# Side-chain recognition between a minibinder and a DUF3558 protein

Target, a DUF3558 domain-containing protein from a Chloroflexota bacterium: MKHAFAGAVLLLVVTGCGSSSASTDQSQTGTGFTGAQLCALATSGQVGAAIGRSVPAGVPSGVNAPSCTWTAEDAGGATIAASDTASVGKVPYGLQGKSGAGVTPIPNLGDAAFYAAPGGDFPLAELDVKKGGRALTITASWPSVTKAQQEAAELAIAQAAVPRM

Starting minibinder, 91 residues: SEEEEQKKIVIEFAKAPVRMLLSKAYIDLSANPNYSDEEVKEILKKVLKDNKKKIIKKSKKYVAKKGLKKITDEIIKKIVKKVLKAFKDLL

Predicted starting complex, target first:
Amino acid sequence: MKHAFAGAVLLLVVTGCGSSSASTDQSQTGTGFTGAQLCALATSGQVGAAIGRSVPAGVPSGVNAPSCTWTAEDAGGATIAASDTASVGKVPYGLQGKSGAGVTPIPNLGDAAFYAAPGGDFPLAELDVKKGGRALTITASWPSVTKAQQEAAELAIAQAAVPRM
Amino acid sequence: SEEEEQKKIVIEFAKAPVRMLLSKAYIDLSANPNYSDEEVKEILKKVLKDNKKKIIKKSKKYVAKKGLKKITDEIIKKIVKKVLKAFKDLL
């Protein structure tokens, strides 16, 4: 419980009392980013241009991995999250082996970058990038988006963020 | 029909917050390499289940903003349930 995390559990449990010690997850798996630092890697204008709709200020979040999320009124949006350099270039967890799962190299972006997808009809497409011992994962989505449109938006956001990382 | 066209608009809208929800949960899970594939799938299914009311609320707000007069609250609930089931079935 206190030592086990699930993304869903972390999103659903709002418990603030009785903890005997604070978690040090960032010191063990962290990339040196805070959520606020991730929100500074791209402006709302840059994110909004990339996804084709206005977004307000990004909101820092994340328990295991710091992140920043911009959310439009149509519930489209984008997320930049800190990630582990060891995960860059790997097929996403849990959904490997589905048709279309894989990674595609992106030239001239950070030290190495890839589009990554779990495959099948699953509608997650992400961009993973590393630079100087740090790594980011970027996702974007909005109503009626195609995989190609997600990838183009993620690239545009990464092109804004990577110089600042 | 106008109703069917408006239903398609709401279906496409509802997919976006579900995708964002799954993306955030997925990224957060990736920071902890101790989860098995089955644990990841179950966590993501629970995320979908536990956020149904939030997706309905967002969809109601969108329908009102877009003036989709053929779309009742009952239709929204049915659409959101169907969208969530479709994503759950992909996991």
């Amino acid at each position: 419980m206190k030592h086990a995390f699930a993304g869903a559990v972390l999103l659903l449990v709002v418990t603030g009392c009785g903890s005997s010690s604070a978690s040090t997850d960032q010191s063990q798996t962290g990339t040196g980013f805070t959520g606020a630092q991730l929100c500074a890697l791209a402006t709302s204008g840059q994110v909004g241009a990339a996804i084709g709709r206005s977004v307000p200020a990004g909101v820092p979040s994340g328990v295991n991995a710091p992140s920043c999320t911009w959310t439009a009124e149509d519930a489209g949006g984008a997320t930049i999250a800190a990630s582990d350099t060891a995960s860059v270039g790997k097929v996403p967890y849990g959904l490997q082996g589905k048709s279309g799962a894989g990674v595609t190299p992106i030239p001239n972006l950070g030290d190495a970058a890839f589009y990554a997808a779990p495959g099948g009809d699953f509608p997650l497409a992400e961009l993973d990038v590393k630079k100087g011992g740090r790594a980011l994962t970027i996702t974007a989505s909005w109503p009626s988006v195609t995989k190609a449109q997600q990838e183009a938006a993620e690239l545009a956001i990464a092109q804004a963020a990577v110089p600042r990382m | 029909s106008e109703e069917e066209e408006q239903k398609k608009i709401v279906i496409e809208f509802a997919k976006a917050p579900v995708r964002m929800l799954l993306s955030k949960a997925y990224i957060d899970l990736s920071a902890n390499p101790n989860y098995s594939d089955e644990e990841v799938k179950e966590i993501l299914k629970k995320v979908l289940k536990d956020n149904k009311k939030k997706i309905i609320k967002k969809s109601k707000k969108y329908v009102a903003k877009k003036g989709l007069k053929k779309i009742t609250d009952e239709i929204i609930k049915k659409i959101v349930k169907k969208v969530l089931k479709a994503f759950k079935d992909l996991l």

The site comprised a set of target strands and their neighboring loops. The binder's first helix lay across it, reaching from target D74, A75 and S141–S144 at one end to N64, A65 and Y93 at the other, with support from the second and third helices. All structures and binding effects described here were computed, and none was tested experimentally.

Each round made replacements in the baseline, the best binder up to that point.

## Round 1

The replacements were R to I at position 19 and F to S at position 87. R19, in the first helix, had rested against target S141, while F87, in the third, grazed target F122.

Predicted affinity decreased, and the baseline stayed. I19 met target F122, P123, L124 and S141, and S87 remained marginal. Losing arginine's polar tip or phenylalanine's bulk may have outweighed the added contacts.

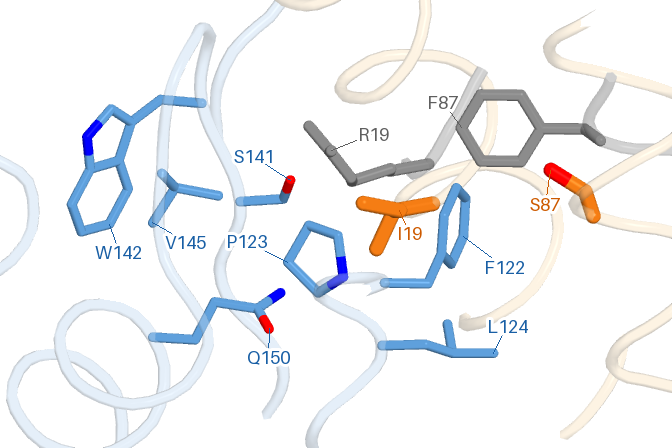
R19I and F87S near target F122, P123, L124 and S141, with old side chains in gray, new ones in orange and target residues in blue. These views use one predicted model apiece and draw its polar contacts as dashes; the text counts only contacts that most of the models share.

## Round 2

The replacement was F to Y at position 13, where the first helix presented a ring to target D74 and A75.

Predicted affinity was essentially unchanged, so F13 remained. Tyrosine touched the same residues, its hydroxyl apparently adding nothing useful.

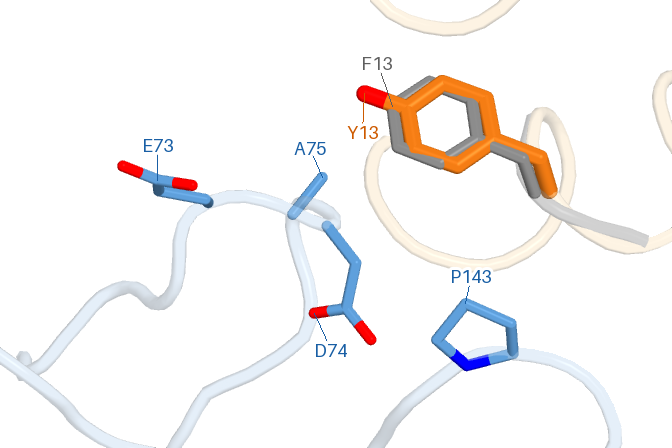
F13Y beside target D74 and A75.

## Round 3

Position 43, in the second helix, went from I to K. The isoleucine had no persistent contact with the target.

The replacement was computed to be favorable and entered the baseline. K43 had no lasting partner either. Elsewhere, binder M20 gained contact with target S141, Y26 with L95, and K24 with S61 through a hydrogen bond, while binder V40 left target Y93. The benefit was presumably indirect.

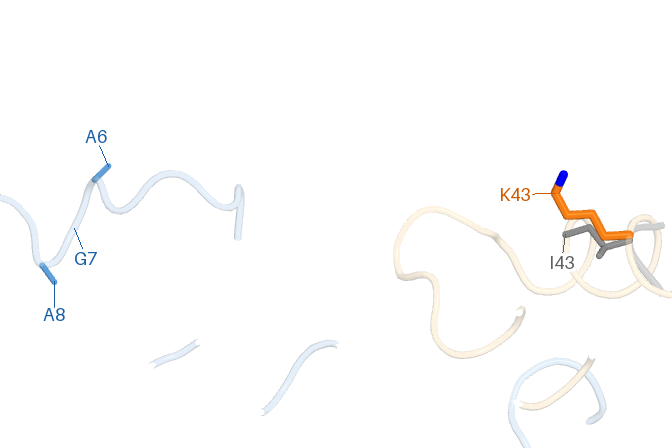
I43K with target A6, G7 and A8.

## Round 4

The replacement was D to Y at position 28, late in the first helix. D28 had nestled against target G62–N64, hydrogen-bonding to N64 and to the backbone of V63, N64 and A65.

The variant was a much poorer predicted binder and was dropped. Y28 touched only target A65, the binder moved on the site, and its A31 and N32 lost target N64. A compact carboxylate can gather neighboring backbone NH groups, an arrangement that a bulky ring probably could not reproduce.

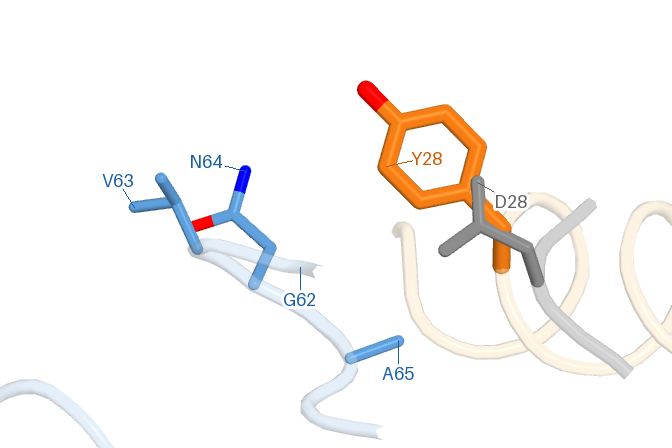
D28Y at the target loop G62–A65.

## Round 5

The first helix received A to N at position 16 and K to R at position 24. A16 had lain against target W142 and P143, and K24 had hydrogen-bonded to target S61.

Predicted affinity increased, and both replacements were carried forward. N16 kept alanine's contacts and added hydrogen bonds to target S141 and the backbone of A75 and W142. R24 settled against target T79, and binder R19 gained a hydrogen bond to S141. An amide both donates and accepts hydrogen bonds, making N16 a plausible contributor, although it was not tested alone.

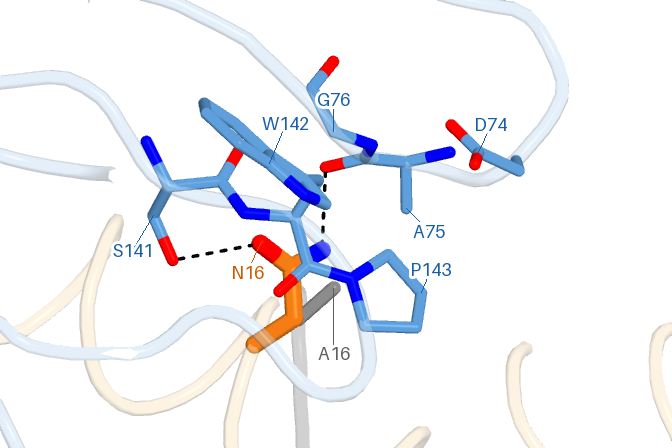
A16N among target A75, S141, W142 and P143.

## Round 6

The replacements were M to Q at position 20 and L to I at position 44. M20, in the first helix, had covered target G77 and S141, while L44, in the second, leaned on target Y93.

The pair was expected to reduce affinity sharply and was discarded. Q20 hydrogen-bonded to target S141 and the A75 backbone, while I44 lost contact with Y93. The new bonds may not have repaid the cost of burying a polar group, or the loss at Y93 may have dominated.

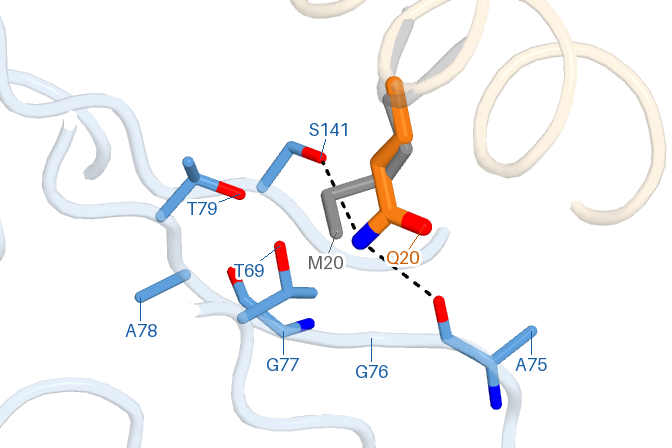
M20Q near target A75, G77 and S141.

## Round 7

Position 76, in the third helix, went from I to V. I76 had no regular partner on the target.

The variant scored level with the baseline in the predictions, and I76 stayed. Valine also made no lasting contact, consistent with a small change away from the interface.

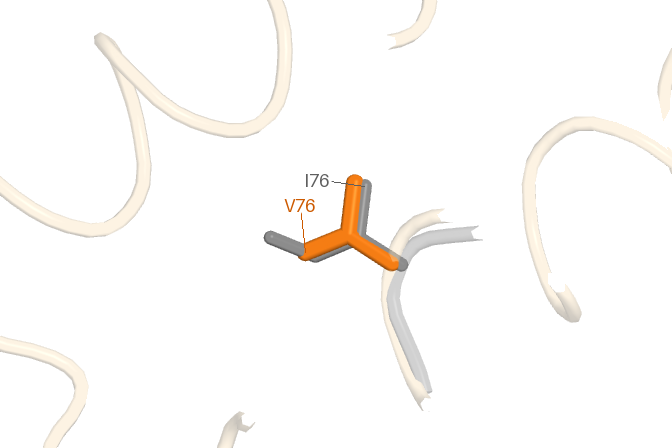
I76V, with no target residue close enough to be drawn.

## Round 8

The replacement was L to I at position 22, where the first helix met target L124.

It was computed to be neutral and was not adopted. I22 only brushed target Y93 and L124, suggesting that close packing here mattered little.

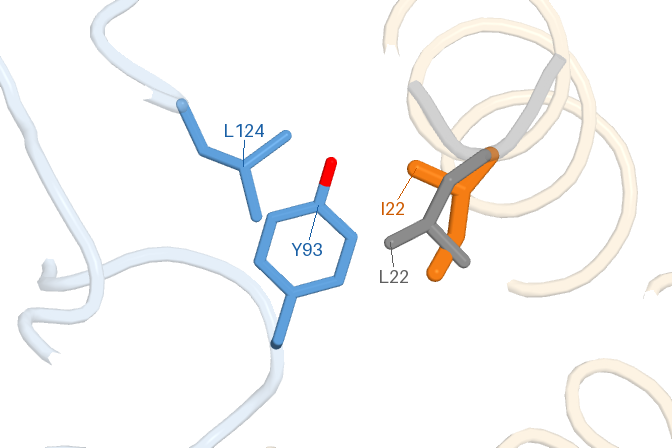
L22I near target Y93 and L124.

## Round 9

The first helix received R to Q at position 19 and R to K at position 24. R19 had touched target L124 and hydrogen-bonded to S141 and the W142 backbone. R24 had rested on target T79.

This was a poorer predicted binder, so both arginines stayed. Q19 kept L124 and the S141 bond but exchanged the W142 backbone for that of P123, while K24 bonded to target S61 again. Glutamine's shorter reach may have mattered, though the two effects could not be separated.

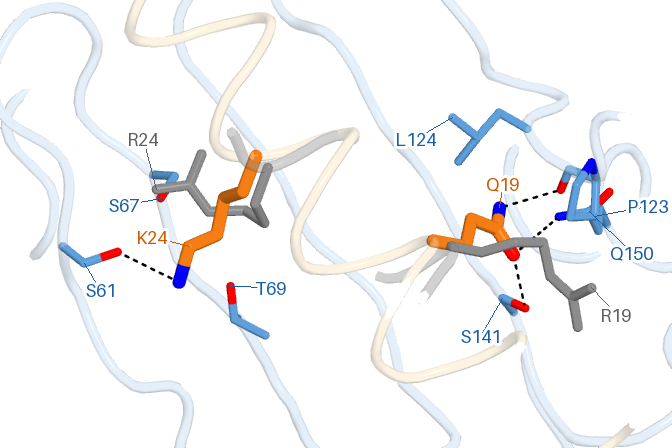
R19Q and R24K with target S61, T69, P123, L124 and S141.

## Round 10

Position 24 went from R to E, reversing the charge of the side chain that lay against target T79.

Predicted affinity held steady, and R24 was retained. E24 hydrogen-bonded to target T69. Positive charge thus seemed dispensable here, which pointed tentatively toward positions 16 and 19 in rounds 5 and 9, respectively.

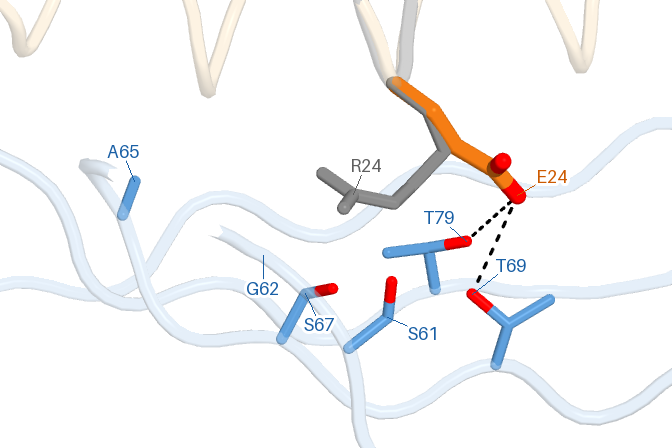
R24E near target T69 and T79.

## Round 11

The replacement was A to R at position 31, at the end of the first helix. Alanine had sat against target N64 and A65.

The change was computed to be strongly unfavorable and was rejected. R31 reached away to hydrogen-bond with target S83, while binder D28 lost its packing against target G62 and V63. The long side chain probably disturbed the close fit to this loop.

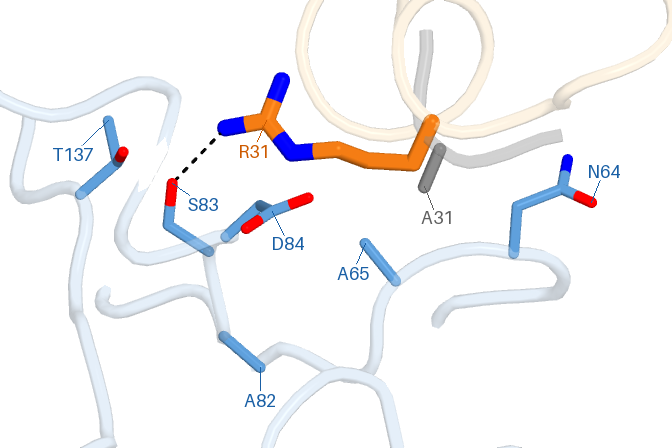
A31R with target N64, A65 and S83.

## Round 12

Position 17, within the first helix, went from P to M. The proline had touched target A75 in the starting design but no longer did so consistently.

The replacement was expected to enhance affinity and joined the baseline. M17 reached A75, binder F13 regained target D74, and binder E12 engaged target P143 and the S144 backbone. Methionine offered a flexible nonpolar chain and restored the backbone NH that proline lacks, so both packing and helix geometry may have benefited.

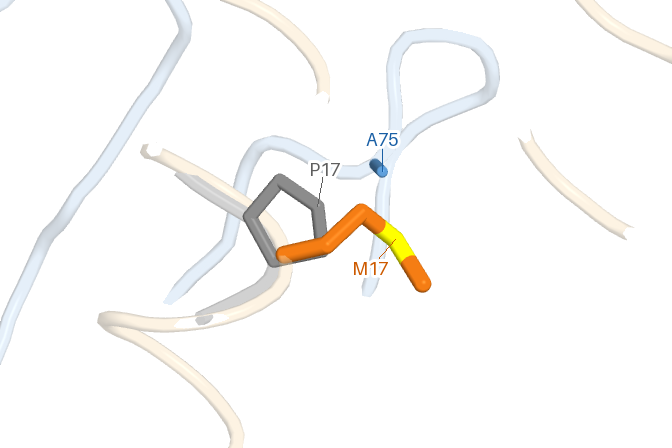
P17M beside target A75.

## Round 13

The replacement was A to G at position 31, removing the methyl group that faced target N64 and A65.

Predicted binding was about the same, and alanine stayed. G31 only skimmed those residues. Taken with the arginine result, this suggested that smallness mattered more than the methyl contact.

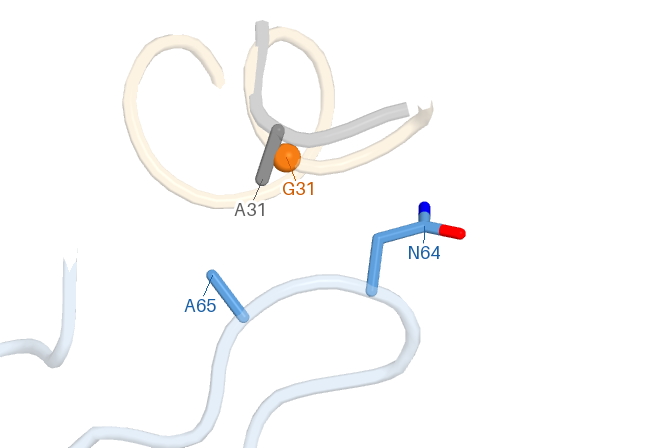
A31G beside target N64 and A65.

## Round 14

Position 43 went from K to L. The lysine had remained without a consistent target partner.

Predicted affinity showed no clear change, and K43 was kept. Leucine likewise found no partner. Lysine's charge was therefore unlikely to explain round 3. Both residues favor helices more than β-branched isoleucine does, but the contacts did not establish a cause.

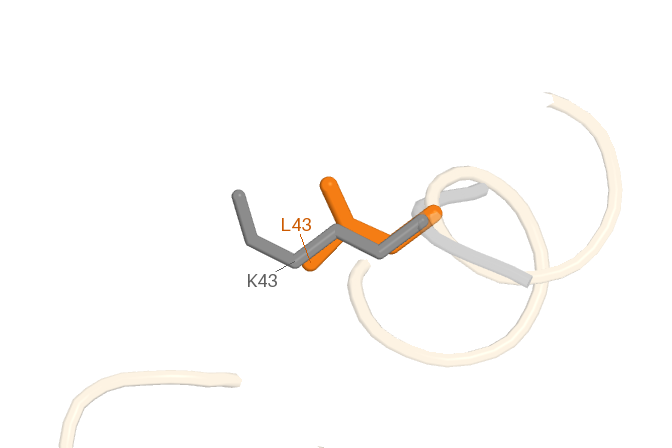
K43L, with no target residue close enough to be drawn.

## Round 15

The replacements were N to M at position 16 and F to E at position 87. N16 had hydrogen-bonded to target A75, S141 and W142, while F87 had lain against target F122 and L124.

Predicted affinity decreased greatly, and the baseline stood. M16 touched target A75, G76 and S141–P143 without hydrogen bonding, and E87 made no lasting contact. The binder repositioned, and its E12 lost target P143 and S144. Removing the polar network, placing a charge near a hydrophobic patch, or both could have been responsible.

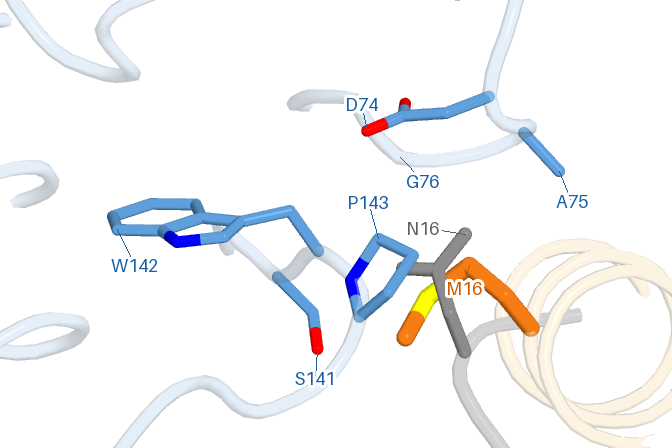
N16M among target A75, G76, S141, W142 and P143.

## The final design and the target's preferences

The best design came from round 12. It carried A to N at position 16, P to M at 17, K to R at 24 and I to K at 43, and was a far better predicted binder than the start, with a confidently modeled interface.

Final sequence: SEEEEQKKIVIEFAKNMVRMLLSRAYIDLSANPNYSDEEVKEKLKKVLKDNKKKIIKKSKKYVAKKGLKKITDEIIKKIVKKVLKAFKDLL

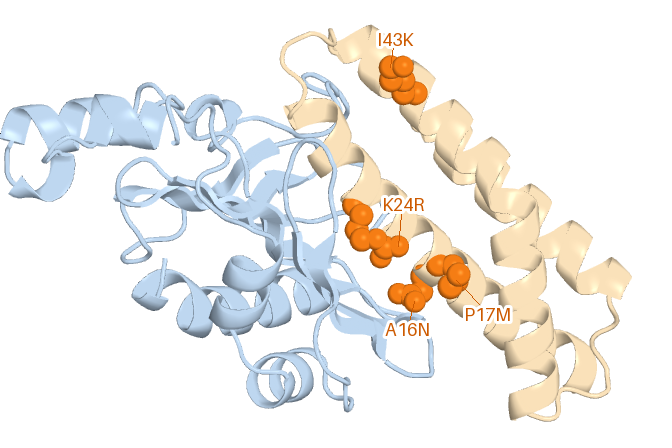
The final complex, with the target in pale blue, the binder in pale orange and side chains that differ from the start as orange spheres.

The predictions favored a first helix that met exposed target backbone with compact polar groups. The clearest evidence from single replacements supported aspartate at binder position 28 against the target's V63–A65 loop, a small residue at 31, and methionine over proline at 17, facing target A75.

Paired replacements gave less certain support to N16 and R19 around target S141 and W142, and to the nonpolar residues M20 over target G77, L44 against Y93 and F87 against F122 and L124. Binder Y26 and I27 also contacted the target but were never varied. Positions 13, 22, 24 and 76 tolerated the alternatives tried singly, and position 43 favored lysine or leucine over isoleucine.

The models argued against bulk at positions 28 and 31 and, more tentatively, against polar substitutes at 20 and 87. New hydrogen bonds did not ensure higher predicted affinity when existing packing was lost along the way.